# A minibinder against a NUDIX domain-containing protein

The starting design was a 63-residue minibinder, modelled against a strand of a NUDIX domain-containing protein from Actinomycetota. All structures and binding outcomes here were predicted by computation, and none was measured.

Target, possibly one domain of the full protein: MPPHPVDGDAGGRAASAAAEPVEVVGRDGTVERVVGRAEMRAGHLRHRCTYVVVVDAEERVVVHQRAAWKDVWPSRWDLAFGGVVDVGEGWLDAARRELAEEAGIEADLVEVATGTYDDDDVSLLGHVFVARHDGPFTFPDGEVVASDRVPLTEVEAWISGRPHCPDAVALALPATTAWIRPDR

Starting design: VVPERLNELADRFPAVQSILFIIQGRSAIVRFKLRGKPIRDLHINMPSDDEKVDVLEAALEAA

Structure prediction before any mutation:
Amino acid sequence: MPPHPVDGDAGGRAASAAAEPVEVVGRDGTVERVVGRAEMRAGHLRHRCTYVVVVDAEERVVVHQRAAWKDVWPSRWDLAFGGVVDVGEGWLDAARRELAEEAGIEADLVEVATGTYDDDDVSLLGHVFVARHDGPFTFPDGEVVASDRVPLTEVEAWISGRPHCPDAVALALPATTAWIRPDR
Amino acid sequence: VVPERLNELADRFPAVQSILFIIQGRSAIVRFKLRGKPIRDLHINMPSDDEKVDVLEAALEAA
Repeated sequence: MPPHPVDGDAGGRAASAAAEPVEVVGRDGTVERVVGRAEMRAGHLRHRCTYVVVVDAEERVVVHQRAAWKDVWPSRWDLAFGGVVDVGEGWLDAARRELAEEAGIEADLVEVATGTYDDDDVSLLGHVFVARHDGPFTFPDGEVVASDRVPLTEVEAWISGRPHCPDAVALALPATTAWIRPDR
Repeated sequence: VVPERLNELADRFPAVQSILFIIQGRSAIVRFKLRGKPIRDLHINMPSDDEKVDVLEAALEAA
């Protein structure tokens, strides 16, 4: 322990999540400034987010329950993995990183949509990706506390009956449906 | 040009909750939701980025 910086116990590990730098962007993706994550959350500032929908060989969507400590939508069900894109990080690199961190997998990603979502709690730009993967999933970073696999044709009804992430329903679900079932 | 148009639209239509540009092969779906109104889907064959915004703008003005 002595050879690393004393403060912070794990020495030099990173600022807390609240201080993590976040790009504040316009609807067009132009970076306007960089702020701490806590400021972004308190002001509902527009930022870049990725959405990775994982679909298995039986066309079931992997849904998950968020940890209670998440700073947005705690304990709610989500149908996509992903999160805030790091400063200077590309959309695809962020999607891959988040999938590995949250679901413990690597997969080829297909970008299926881009869009904006704004409500009283969040303002964001989203890029939506689909990954085909059968698991197993390991959820190594503790952000996922429960998971299930729900047929794509049933997932809207399934998630509407639960506390859920409205941004994923607005952006990720229709994009995935259109990509997998294009004649719909 | 397209980035500036999206910012201008956002200023003109503050009730927009979501806009989604879905890739569907060479076609696209432009989906939008206004607070308190039904979701709208606009299907466009082989659009440019400007065409996606044109179609969205016309639909927002009509809504």

The binder's first strand paired with the target's, with backbone hydrogen bonds joining Q17, I19, F21 and the loop residue I23 to target D118, T116, T114 and V112, respectively. Q17 and S18 leaned on target Y117. L20 nestled among target A113, L171 and P174, between the strand and a helix, while I22 met target P174 and A175. R31, on the binder's second strand, also reached target P174, and Q24 hydrogen-bonded to the backbone of target P182. From the binder's first helix, P3, N7 and A10 engaged the target loop carrying R27 and D28.

Each round was compared with the reference, the best design up to that point. Residues belong to the binder unless marked as the target's.

## Round 1: P3->H and I22->V

With P3->H and I22->V, predicted binding was far weaker. H3 touched target D28 as proline had, but the shorter V22 lost target P174 while keeping A175. N7 also lost its hydrogen bond to the backbone of target R27. Poorer coverage of the target helix may have contributed, though neither substitution was isolated.

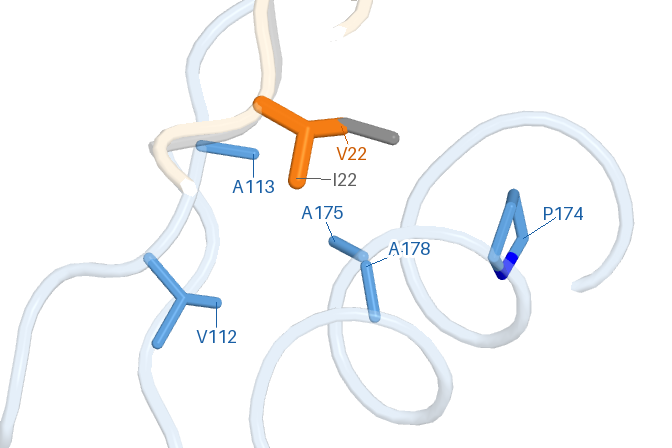
I22->V beside target V112, A113, P174, A175 and A178, with the old side chain gray, the new one orange and target residues blue. Each close-up shows one of several predicted models, with close polar atoms joined by dashes; the text goes by what most predictions agree on, which may be fewer bonds.

## Round 2: F21->E

The substitution F21->E lowered predicted affinity. The backbone hydrogen bond to target T114 persisted, so the contacts did not explain the loss. Glutamate's weaker preference for strands was one possible cause.

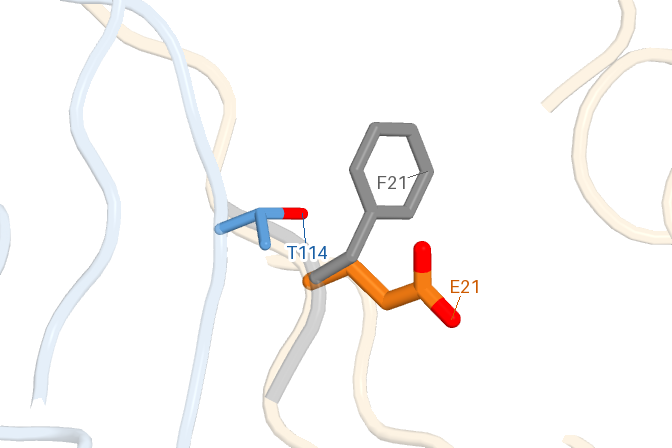
F21->E beside target T114.

## Round 3: Q17->G and I19->L

Together, Q17->G and I19->L produced a large predicted loss. Both positions had paired with the target strand, and Q17 had rested against target Y117, but the variant could not be placed reliably. Glycine adds flexibility and leucine favors strands less than isoleucine, so either might have loosened the pairing.

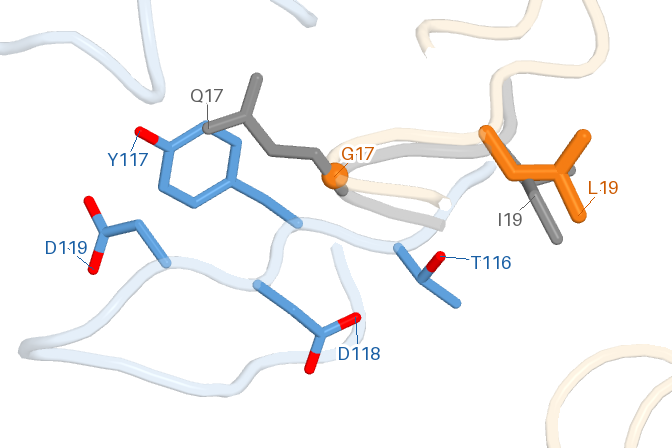
Q17->G and I19->L with target T116, Y117, D118 and D119.

## Round 4: P3->K and I19->V

The variant carrying P3->K and I19->V underperformed in silico. K3 still met target D28, and V19 kept the backbone bond to target T116. These preserved contacts left the decline unexplained.

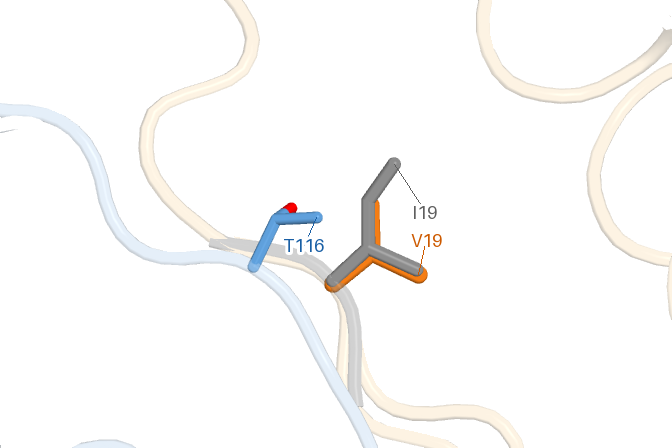
I19->V next to target T116.

## Round 5: F21->Q and I23->D

Combining F21->Q with I23->D was predicted to destabilize the complex. Q21 remained paired with target T114, but D23 only grazed target V112, giving up isoleucine's packing and backbone bond. I22 also parted from target P174. In the binder's helix, E4 replaced P3 against target D28, and D11 formed a salt bridge with target R27. These additions apparently fell short of compensating.

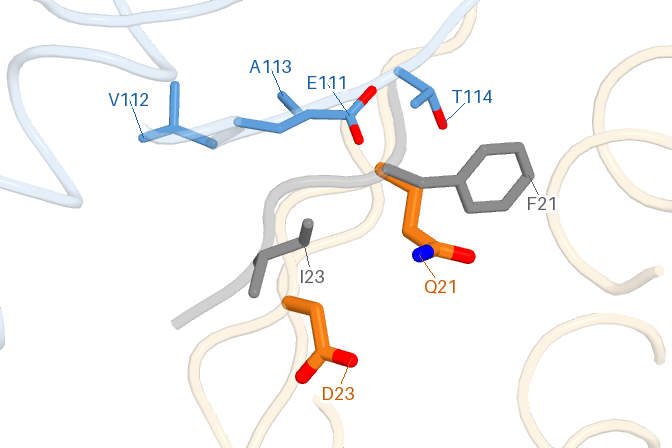
F21->Q and I23->D along target E111, V112, A113 and T114.

## Round 6: L20->F and R35->K

Predicted affinity was much lower after L20->F and R35->K, and no dependable binding arrangement emerged. L20 had sat among target A113, L171 and P174, whereas R35, in a loop, had merely brushed target D118, D119 and D120. Crowding by the aromatic ring was a plausible cause, although this round could not separate the substitutions.

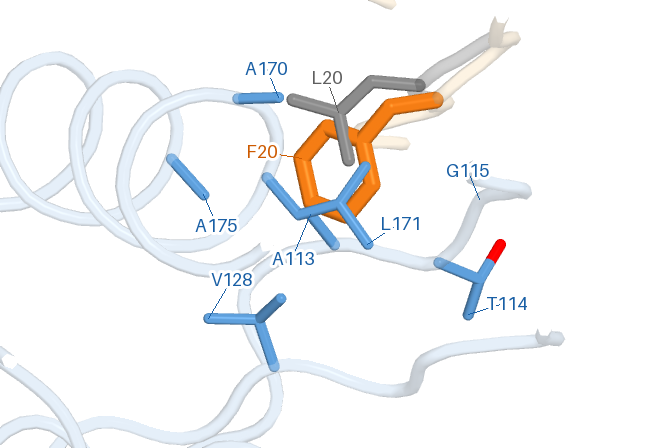
L20->F, overlaid on the earlier design's pose, among target A113, T114, G115, V128, A170, L171 and A175.

## Round 7: I22->L

On its own, I22->L made predicted binding far weaker. Like valine earlier, leucine kept target A175 but lost P174, and a new salt bridge between D11 and target R27 did not offset the change. Because leucine and isoleucine are isomers, shape seemed to matter more than size in this background. The starting design remained the reference.

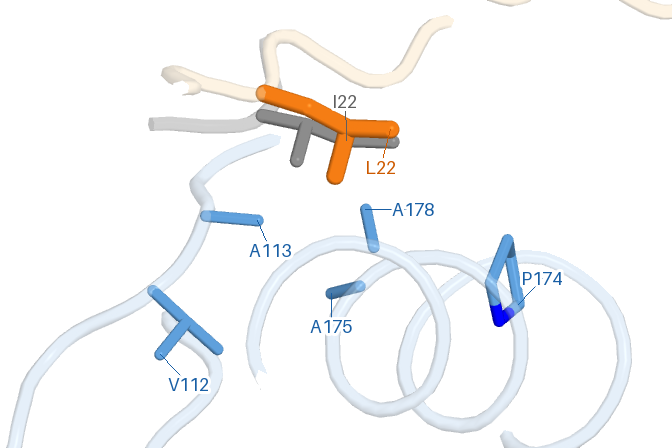
I22->L near target V112, A113, P174, A175 and A178.

## Round 8: L20->V and I23->A

The pair L20->V and I23->A gave a predicted loss. V20 reached target L171 but no longer A113 or P174. A23 kept the backbone bond to target V112 without the accompanying packing. Both substitutions trimmed nonpolar side chains, probably leaving less surface buried.

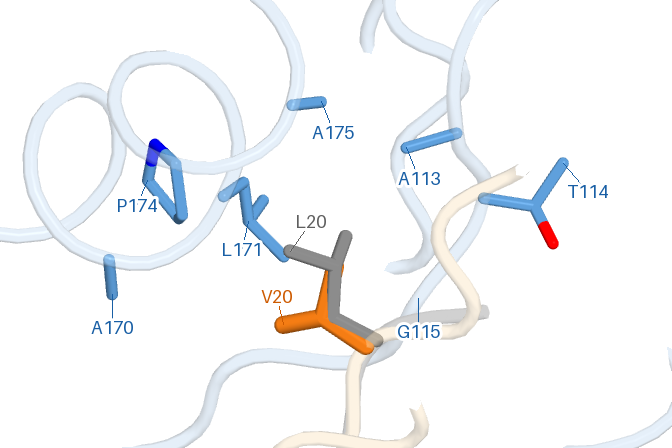
L20->V among target A113, T114, G115, A170, L171, P174 and A175.

## Round 9: F21->M and R35->H

The design with F21->M and R35->H outperformed the reference in silico and replaced it. M21 retained the backbone bond to target T114, while H35 made no lasting contact where arginine had skimmed the target's aspartates.

Elsewhere, D11 gained a salt bridge to target R27, Q17 a hydrogen bond to target Y117, and L20 a contact with target A175. P3 and A10 left the target loop, and N7 lost its bond to that loop's backbone. The binder seemed to have settled differently, an effect attributable to neither substitution alone.

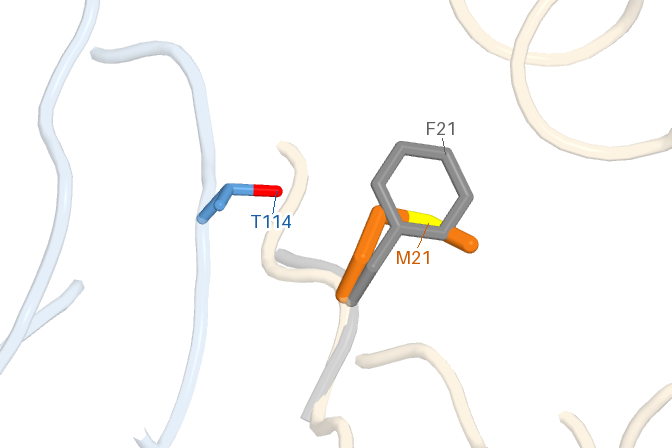
F21->M beside target T114.

## Round 10: S18->V

The substitution S18->V was predicted to destabilize the complex severely. Serine had lain against target Y117, whereas the valine variant had no trustworthy placement. Although valine suits strands, this site may have lacked room for its branching or favored a hydroxyl.

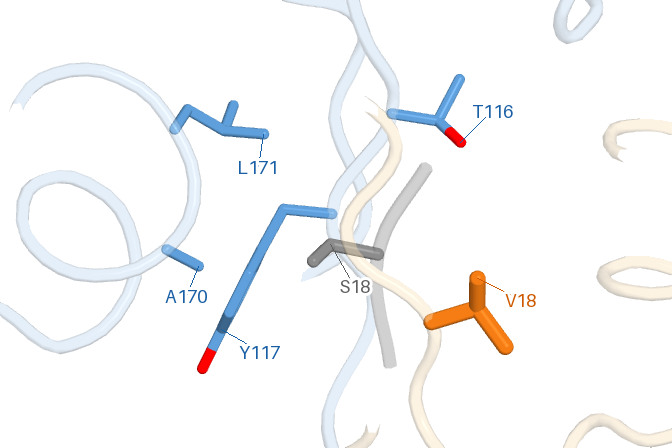
S18->V, overlaid on the earlier design's pose, with target T116, Y117, A170 and L171.

## Round 11: I22->L

Applied to the current reference, I22->L raised predicted affinity and was carried forward. In this background isoleucine touched target A178, and leucine spanned both A175 and A178. The substitution that had reduced contact with the target helix in round 7 now extended it, suggesting that the best shape depended on how the binder was seated.

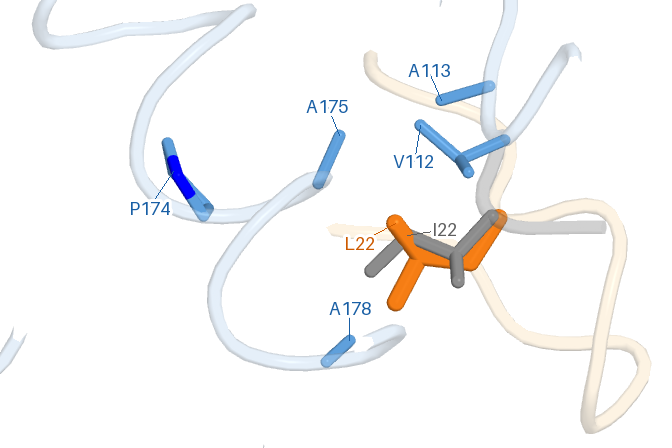
I22->L with target V112, A113, P174, A175 and A178.

## Round 12: S18->I and L22->V

A large predicted loss followed S18->I and L22->V. The reference had held S18 against target Y117 and L22 against target A175 and A178, but the variant's position was uncertain. Branching at position 18 echoed round 10, though shortening residue 22 could also have contributed.

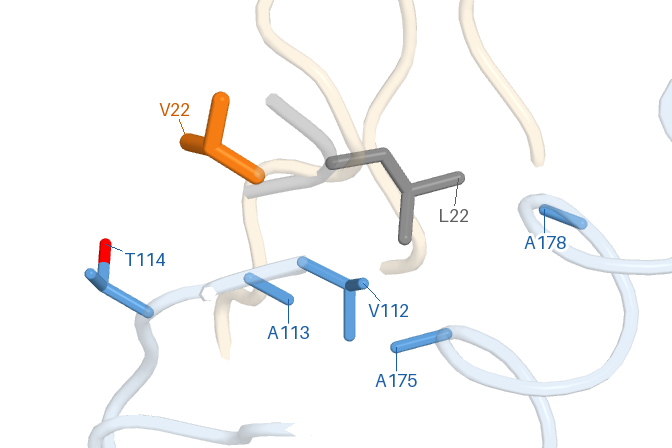
L22->V near target V112, A113, T114, A175 and A178.

## Round 13: N7->E and R31->Y

With N7->E and R31->Y, the design underperformed in silico by a wide margin. E7 stayed against target R27, while Y31 kept target A170 but lost V169. Arginine's flexible reach may have suited the helix better, or the shift toward negative charge may have been unfavorable against an acidic target.

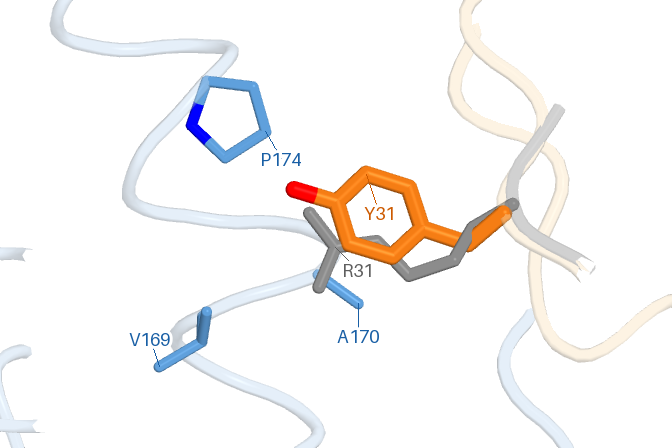
R31->Y beside target V169, A170 and P174.

## Round 14: I23->D and A63->N

Predicted binding was stronger with I23->D and A63->N, and this variant became the reference. Isoleucine had contacted target E111, V112 and A113 and bonded to the V112 backbone, whereas aspartate scarcely reached V112. L22 lost target A178, and terminal residue 63 made no persistent contact before or after. The contacts did not explain the gain, and I23->D had accompanied a loss in round 5, so it could not be credited alone.

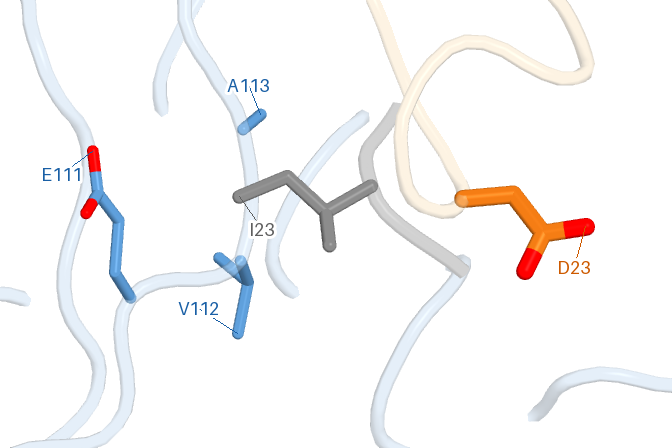
I23->D alongside target E111, V112 and A113.

## Round 15: L20->F

Introduced alone, L20->F sharply lowered predicted affinity. Leucine had fitted among target A113, L171, P174 and A175, while phenylalanine met only G115 and L171. The rigid ring apparently fitted poorly between strand and helix, consistent with round 6.

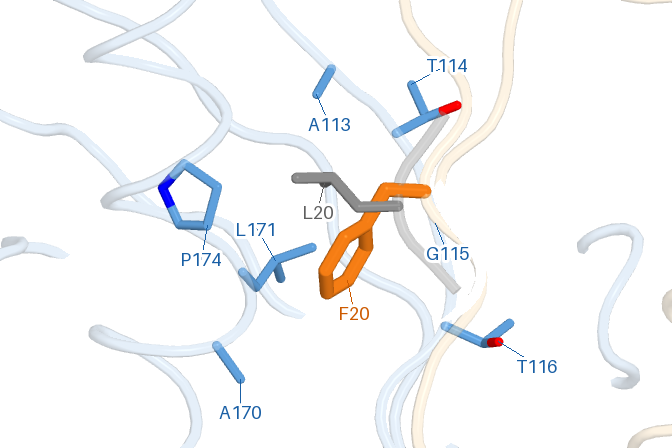
L20->F among target A113, T114, G115, T116, A170, L171 and P174.

## The final design

The best design came from round 14 and carried F21->M, I22->L, I23->D, R35->H and A63->N. Its predicted binding was far stronger than the starting design's, and its interface was modelled with confidence.

Final design: VVPERLNELADRFPAVQSILMLDQGRSAIVRFKLHGKPIRDLHINMPSDDEKVDVLEAALEAN

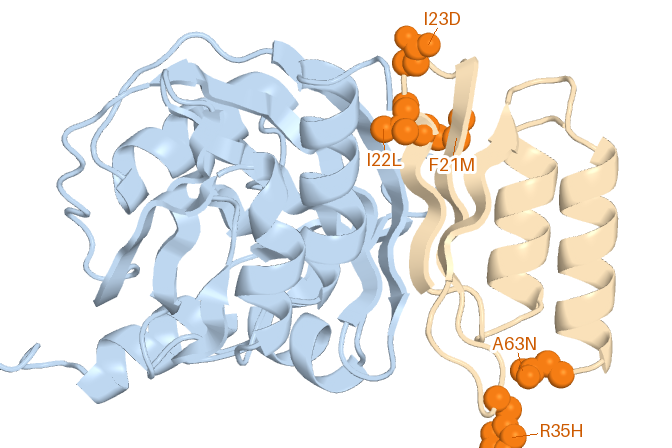
The final complex, with the target pale blue, the binder pale orange and side chains that differ from the start as orange spheres.

## What the predictions favored

The predictions favored a binder strand paired through positions 17, 19 and 21 with target D118, T116 and T114. Glutamine at 17, which also engaged target Y117, and isoleucine at 19 were retained, although alternatives appeared only in paired substitutions. At 21, methionine accompanied a predicted gain and glutamate caused a loss.

The clearest side-chain preferences were for a small serine at 18, against target Y117, and leucine at 20, between the target's strand and helix. Branched hydrophobic residues at 18 and phenylalanine at 20 were the choices to avoid, and a variant with valine at 20 also underperformed. Position 22 favored an aliphatic side chain against the target helix, with leucine preferred only once M21 and H35 were present.

At the periphery, the favored design kept N7 and an acidic D11 against target R27, and arginine at 31 against target A170. Aspartate at 23 was tolerated in the final background, without evidence of a general preference for it.